Biochemist: What is the target, and where does the binder sit?

The target sequence is MARTLVHKEVQSLHHQVQKVWSIISKFEAVHTWAPSVSKCIVEGEGVGAVRTVTESGITFQERLQVLEPESHTIGYRILDPTPFPMTGFHGTIHLEQNGVDETIVTWTADAESIDQQGLAIISPVMSEFIKKSISGLEETLSKS

The starting nanobody is EVQLVESGGGLVQAGGSLRLSCVASGIKFNIDHMAWYRQPPGNERDWVATILGDYIFHADSVKGRFTVSRDNAKNTLYLQMNSLEPEDTATYYCWDFLENIWGQGTLVTVSS

This is the structural model for those sequences.
């Protein structure tokens, strides 16, 4: 089954890929760089770990699905019960080095099942969350 | 069972204001996953505004004129509609998109 794209964000950060990876690869620490995440409690380690996050006043669980250091890719899914009008949500952040001091961040959100009404609800939410989170990532990188 | 009842619709002249209410009844702990949609005569339902947790969004066609808000103590969702135009004429529905429950709608007619 083809997955439905909810949002894809591609942005350039003026930092080396290893610096960016050192922050986003810590599944348990998303609240330290994503400004809309106020709480994060993790159980387990590595792929299969589950974090309970509070994001913009909404609490839900995410499971780490992909952690690939060689390709600088981290992937997560939202577990049921989901607070969103969709099923099978996955988020993926992929980093590519672009020159000496530049990283291209690709952050993709997609779902297994979502209809047009649900998509109208969630697309602006994901766009705002991802854009704010990348801005927070930049701020965190500038302080380290 | 959760039920949603919209109210506050009616006839208003262009440039006027209305406030719509959507009251949730039954077992419901909060109204943090709600939306307003509208169906103009002879057309499909169009998205108007969303509340999802702390997120609040409005459709471009109503930005600056409409404001969605909530009162969780009263289990009530509001839509404040200012600077109404004849194009805003529609039946307005609230939607609990977590429970997938729609209200029955309230008609807003904006006369020129």
């Amino acid at each position: 089954m083809a997955r439905t794209l909810v949002h894809k964000e591609v942005q350039s950060l003026h930092h080396q890929v290893q610096k960016v990876w050192s922050i986003i690869s810590k599944f348990e620490a998303v609240h330290t760089w994503a400004p809309s995440v106020s709480k994060c409690i993790v159980e387990g380690e590595g792929v299969g770990a589950v974090r309970t996050v509070t994001e913009s006043g909404i609490t839900f669980q995410e499971r780490l699905q992909v952690l690939e250091p060689e390709s600088h890719t981290i992937g997560y899914r939202i577990l049921d019960p989901t607070p969103f009008p969709m099923t099978g949500f996955h988020g993926t952040i992929h980093l590519e080095q672009n020159g000496v001091d530049e990283t291209i961040v690709t952050w993709t959100a997609d779902a297994e099942s979502i209809d047009q009404q649900g998509l109208a609800i969630i697309s602006p939410v994901m766009s705002e969350f991802i854009k704010k989170s990348i801005s927070g990532l930049e701020e965190t990188l500038s302080k380290s | 069972e959760v039920q949603l009842v919209e109210s506050g619709g009616g006839l208003v002249q262009a440039g006027g204001s209305l406030r719509l209410s959507c009251v949730a009844s039954g077992i419901k702990f909060n109204i943090d996953h709600m939306a307003w949609y509208r169906q103009p005569p002879g057309n499909e339902r169009d998205w108007v505004a969303t509340i999802l947790g702390d997120y609040i969004f409005h459709a471009d066609s109503v930005k600056g004129r409409f404001t969605v808000s909530r009162d969780n103590a009263k289990n009530t969702l509001y839509l404040q509609m200012n600077s109404l135009e004849p194009e805003d004429t529609a039946t307005y529905y609230c939607w609990d998109f977590l429970e997938n429950i729609w209200g029955q709608g309230t008609l807003v007619t904006v006369s020129s």

Structural biologist: It is a Bet v I/major latex protein domain-containing protein from Sordariomycetes fungi. The site is largely hydrophobic: Ile58 on a strand, Pro83, Phe84 and Pro85 in a loop, and helical Ile121, Pro124 and Val125. Glu55, Ser56 and Gln117 add polar groups. Numbering is sequential along each chain, not by an antibody scheme. All structures and binding effects here are computed rather than measured.

Biochemist: Rate the binder mutations Leu52Tyr, Tyr55Leu and Leu98Tyr together: positive, negative or null for affinity?

Structural biologist: Strongly negative, by prediction. Originally, CDR2's Leu52 touches target Ile58, Phe84 and Val125, its Tyr55 hydrogen-bonds to target Glu55, and CDR3's Leu98 meets target Pro83. The variant cannot be placed reliably, and no single mutation can be blamed.

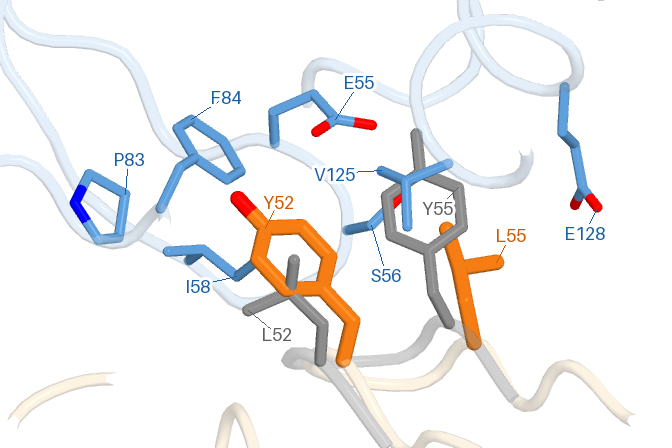
Leu52Tyr and Tyr55Leu are shown with old side chains gray, new ones orange, and target residues, including Glu55, Ile58 and Phe84, blue. The close-ups each come from a single predicted structure, whose polar contacts are dashed; the discussion ignores those that don't recur across predictions.

Biochemist: What happens to binding with Leu52Lys, Tyr55Arg and Phe97Trp?

Structural biologist: Predicted binding drops sharply, with no dependable pose. Lysine brings charge to Leu52's hydrophobic surroundings, arginine replaces the tyrosine ring, and tryptophan enlarges CDR3's Phe97, which lies against target Pro85 and Ile121. Any could contribute.

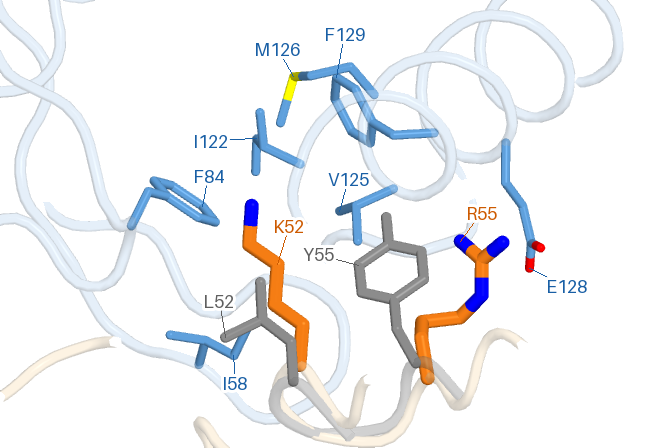
Leu52Lys and Tyr55Arg are shown with target Ile58, Phe84, Val125 and Glu128.

Biochemist: Is Tyr55Leu alone expected to increase affinity?

Structural biologist: No; a large decrease is expected, and the pose is uncertain. Besides its hydrogen bond, Tyr55 rests against target Glu55, Ser56, Val125 and Glu128. Leucine lacks the hydroxyl and reach that this version of CDR2 seems to need.

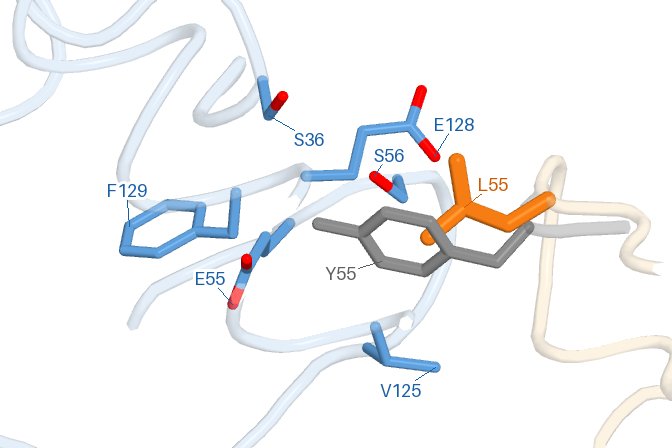
Tyr55Leu is shown with target Glu55, Ser56, Val125 and Glu128.

Biochemist: How would you rate Gly53Asp, Tyr55Ile and Phe57Met together?

Structural biologist: Very negative for predicted affinity. Within CDR2, Gly53 only grazes target Ser56 and Ile58, while Phe57 covers target Pro124, Val125 and Glu128. No clear pose emerges; losing Tyr55 might be enough to explain that.

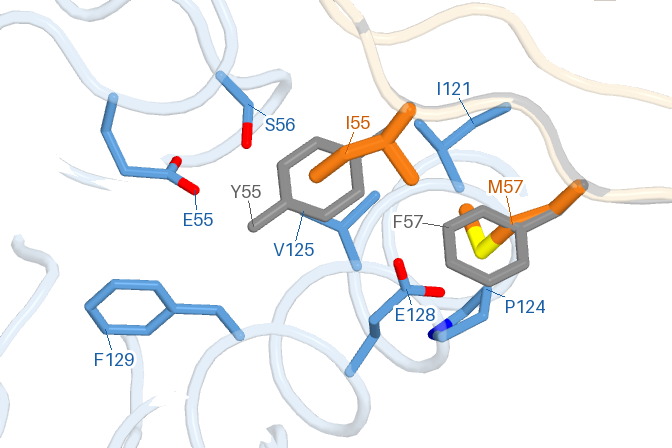
Tyr55Ile and Phe57Met are shown with target Glu55, Pro124, Val125 and Glu128.

Biochemist: What happens in the Leu98Thr variant?

Structural biologist: Binding is expected to fall steeply. The shorter, more polar threonine may cover target Pro83 less well than leucine, though its contacts are unresolved.

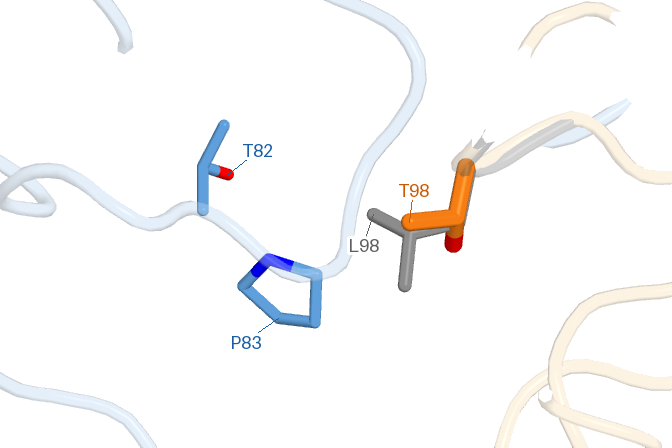
Leu98Thr is shown with target Thr82 and Pro83.

Biochemist: Is Gly53Lys expected to raise affinity?

Structural biologist: No; a large loss is expected, with no settled placement. A long side chain may not fit beside target Ser56 and Ile58, or the loop may need glycine's backbone freedom.

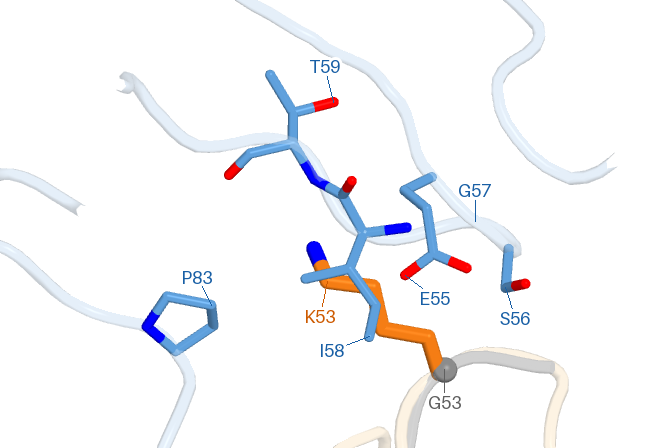
Gly53Lys is shown with target Ser56, Gly57 and Ile58.

Biochemist: Is Leu98Trp positive, negative or null?

Structural biologist: Strongly negative, as modelled. Aromatic rings often stack on proline, yet leucine's contact with target Pro83 gives way to no trustworthy pose. With threonine also disfavored, I infer that size and hydrophobicity both matter.

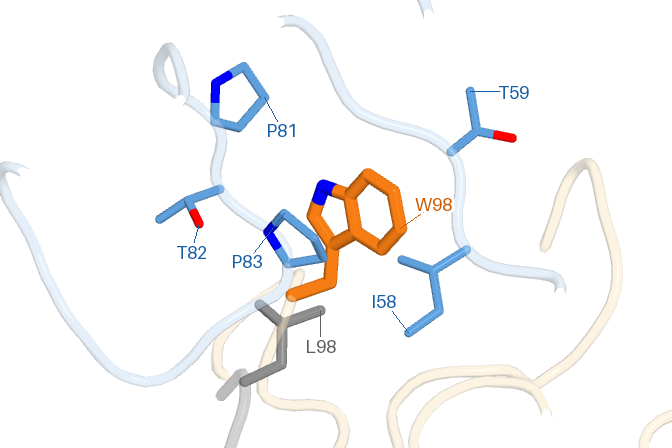
Leu98Trp is shown with target Ile58, Thr82 and Pro83.

Biochemist: What does Asp54Ala do to binding?

Structural biologist: Predicted binding goes up, and this becomes the working design. This CDR2 residue still touches target Ser56 and keeps their backbone-to-backbone hydrogen bond, but loses a bond to the backbone of target Gly57. Perhaps that bond does not repay the cost of stripping water from a carboxylate.

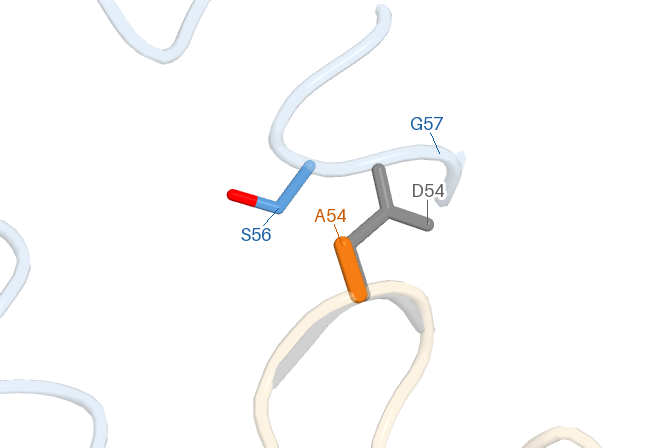
Asp54Ala is shown with target Ser56 and Gly57.

Biochemist: With Ala54 in place, should Tyr55Thr increase affinity?

Structural biologist: No; a large decrease is expected, without a reliable pose. Threonine has a hydroxyl, but is probably too short to reproduce tyrosine's bond to target Glu55 or its broad packing.

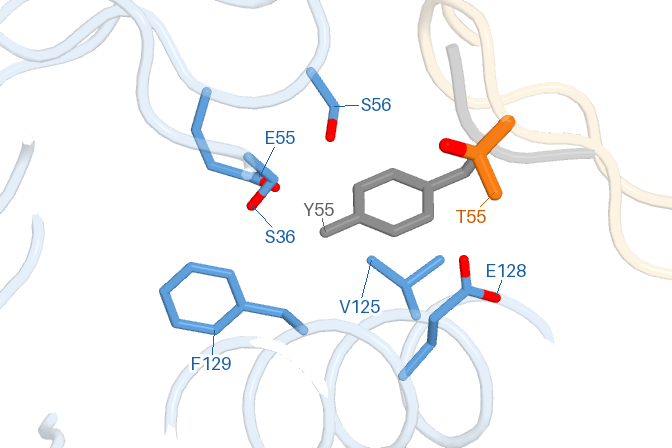
Tyr55Thr is shown with target Glu55, Ser56, Val125 and Glu128.

Biochemist: Rate Leu52Tyr alone on the working design.

Structural biologist: Heavily negative, the prediction says. The binder's position becomes unclear. Leucine nestles among target Ile58, Phe84 and Val125, where a larger ring may not fit while the neighboring binder residues stay unchanged.

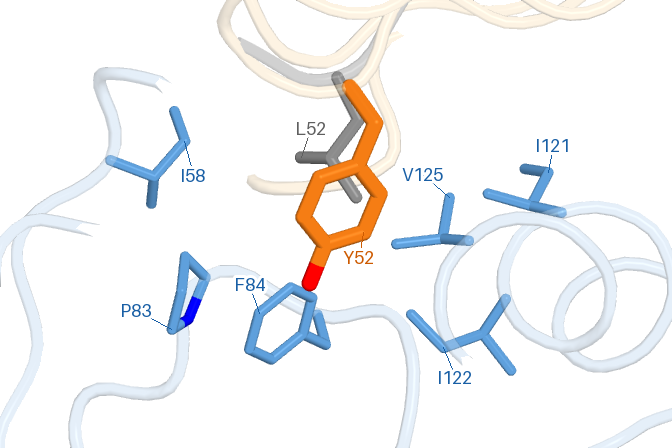
Leu52Tyr is shown with target Ile58, Phe84 and Val125.

Biochemist: What happens when Leu52Tyr, Tyr55Leu and Ile56Leu come together?

Structural biologist: Binding is predicted to rise, and all three join Ala54 in the working design. Tyr52 keeps leucine's partners, Leu55 touches only target Ser56, and binder residue 56 has no stable contact before or after. The bond to target Glu55 goes, as does Ala54's packing against target Ser56. Binder His33, Tyr37 and Trp47 gain contacts with target Ile58, Ile121 and Pro124, respectively.

Leu52Tyr and Tyr55Leu each fare badly alone, so perhaps shrinking one side chain makes room for the other. But the pair also fares badly alongside Leu98Tyr in the starting design, so Ala54, Leu56 or keeping Leu98 may matter too.

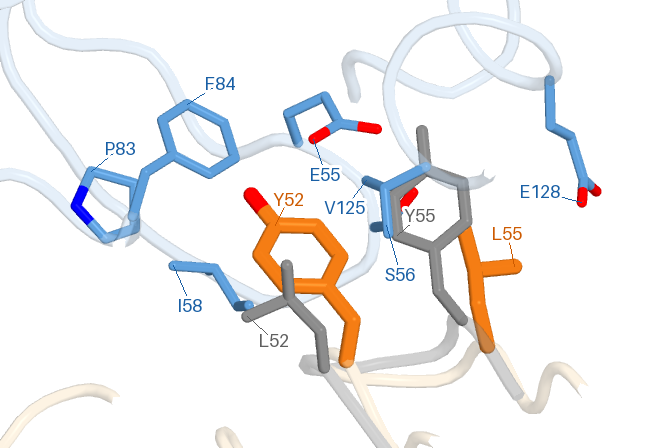
Leu52Tyr and Tyr55Leu are shown with target Ser56, Ile58, Phe84 and Val125.

Biochemist: Is Thr50Pro expected to strengthen binding?

Structural biologist: No; much weaker binding is expected. Proline keeps this CDR2 position's contact with target Ile121 and adds Val125, but binder Tyr37, Leu55 and Phe57 lose their packing against target Gln117, Ser56 and Glu128, respectively. Its constrained backbone and missing amide hydrogen may distort the binder.

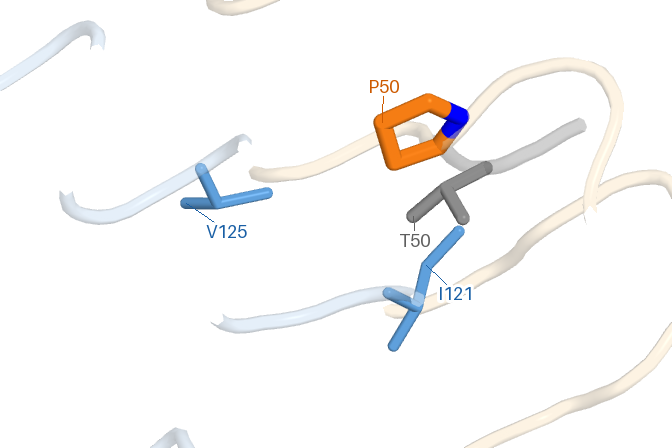
Thr50Pro is shown with target Ile121 and Val125.

Biochemist: How do His33Asn, Gly53Asp and Leu55Ile rate together?

Structural biologist: Strongly negative for computed affinity, and the pose changes. Residue 33, in CDR1, loses target Ile58, Asp53 finds no lasting partner, and residue 55 moves from target Ser56 to Gln117 and Ile121. The individual effects cannot be separated.

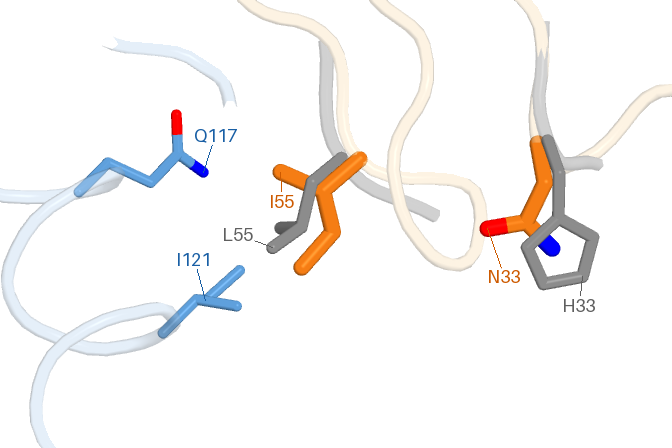
His33Asn and Leu55Ile are shown with target Gln117 and Ile121.

Biochemist: What happens to binding with Gly53Ile?

Structural biologist: It is predicted to fall sharply, leaving no convincing pose. A hydrophobic replacement is disfavored just as lysine is, suggesting that space near target Ser56 and Ile58, or backbone shape, matters more than charge.

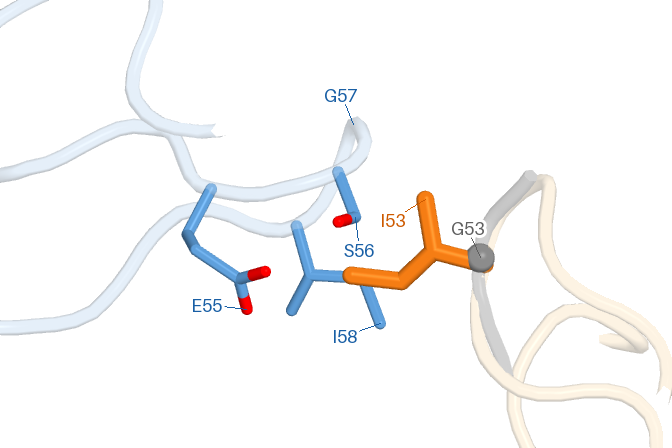
Gly53Ile is shown with target Ser56, Gly57 and Ile58.

Biochemist: Is Phe57Met expected to increase affinity?

Structural biologist: Yes, an increase is expected, and the working design takes it on. Methionine retains target Pro124 and Val125 but leaves Glu128. Binder Leu55 shifts from target Ser56 to Val125, while binder Thr50 loses target Ile121. A flexible hydrophobic chain may follow this helix better than a rigid ring.

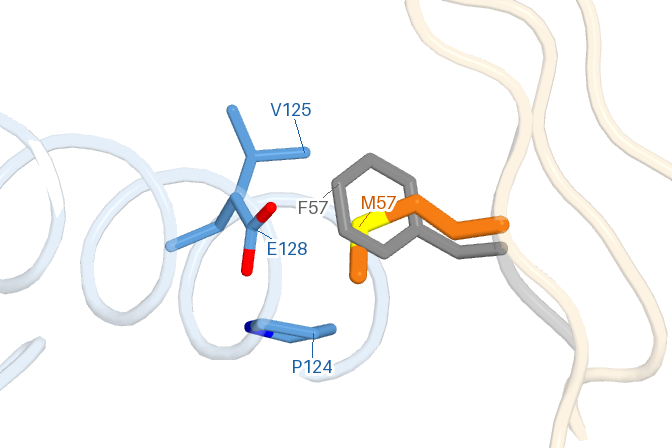
Phe57Met is shown with target Pro124, Val125 and Glu128.

Biochemist: Rate Phe97Leu for affinity.

Structural biologist: Very negative, by prediction, and the new contacts are uncertain. Phenylalanine spans target Pro85 and Ile121, and leucine may be too small to bridge loop and helix.

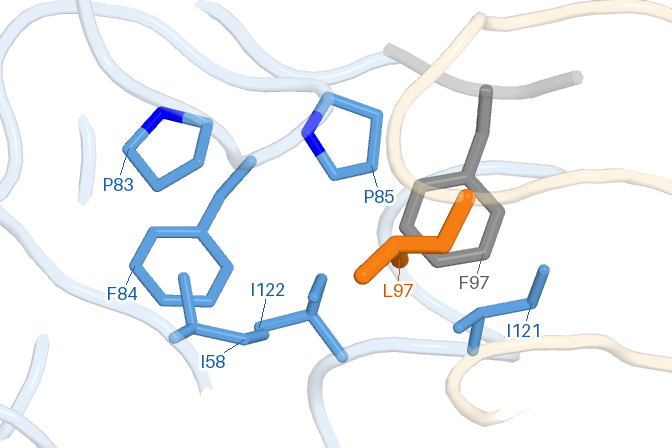
Phe97Leu is shown with target Phe84, Pro85 and Ile121.

Biochemist: What happens in the Leu55Val variant?

Structural biologist: Modelled binding goes far down, with no well-defined pose. Leu55 reaches target Val125; a shorter, beta-branched side chain may miss it or strain the loop.

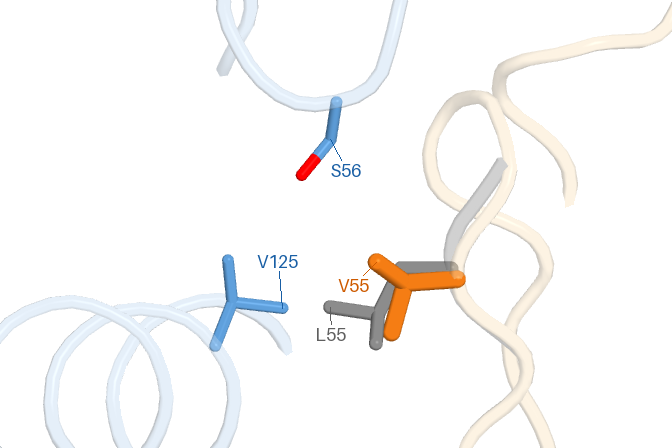
Leu55Val is shown with target Ser56 and Val125.

Biochemist: Which design is best overall?

Structural biologist: The one carrying Leu52Tyr, Asp54Ala, Tyr55Leu, Ile56Leu and Phe57Met. It is predicted to bind far better than the start, with a confidently modelled interface.

Its sequence is EVQLVESGGGLVQAGGSLRLSCVASGIKFNIDHMAWYRQPPGNERDWVATIYGALLMHADSVKGRFTVSRDNAKNTLYLQMNSLEPEDTATYYCWDFLENIWGQGTLVTVSS

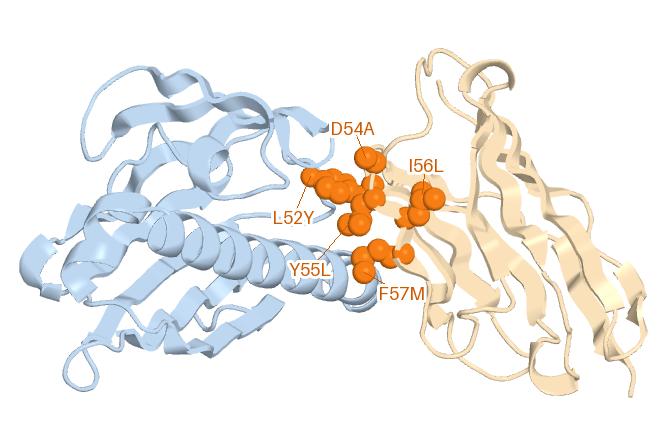
The final complex is shown with the target pale blue, the binder pale orange, and side chains that differ from the start as orange spheres.

Biochemist: What does this target want from a binder?

Structural biologist: The predictions favor fitted hydrophobic contacts, plus hydrogen bonds to the target's backbone. In CDR2, that means aromatic Tyr52 against target Ser56, Ile58, Pro83, Phe84 and Val125, adopted together with Leu55 and Leu56. Small, neutral Ala54 bonds through its backbone to target Ser56, and flexible Met57 covers target Pro124 and Val125.

In CDR3, they favor aromatic Phe97 across target Pro85 and Ile121, and medium-sized, nonpolar Leu98 on target Pro83. Binder Tyr37, which bonds to the backbone of target Gln117, lines the helix with Trp47, Trp95 and Trp102, though no variant tests these four.

The predictions disfavor bulky replacements for binder Gly53, proline at 50, beta-branched residues at 55, leucine at 97, threonine or tryptophan at 98, and introducing Tyr52 or Leu55 alone.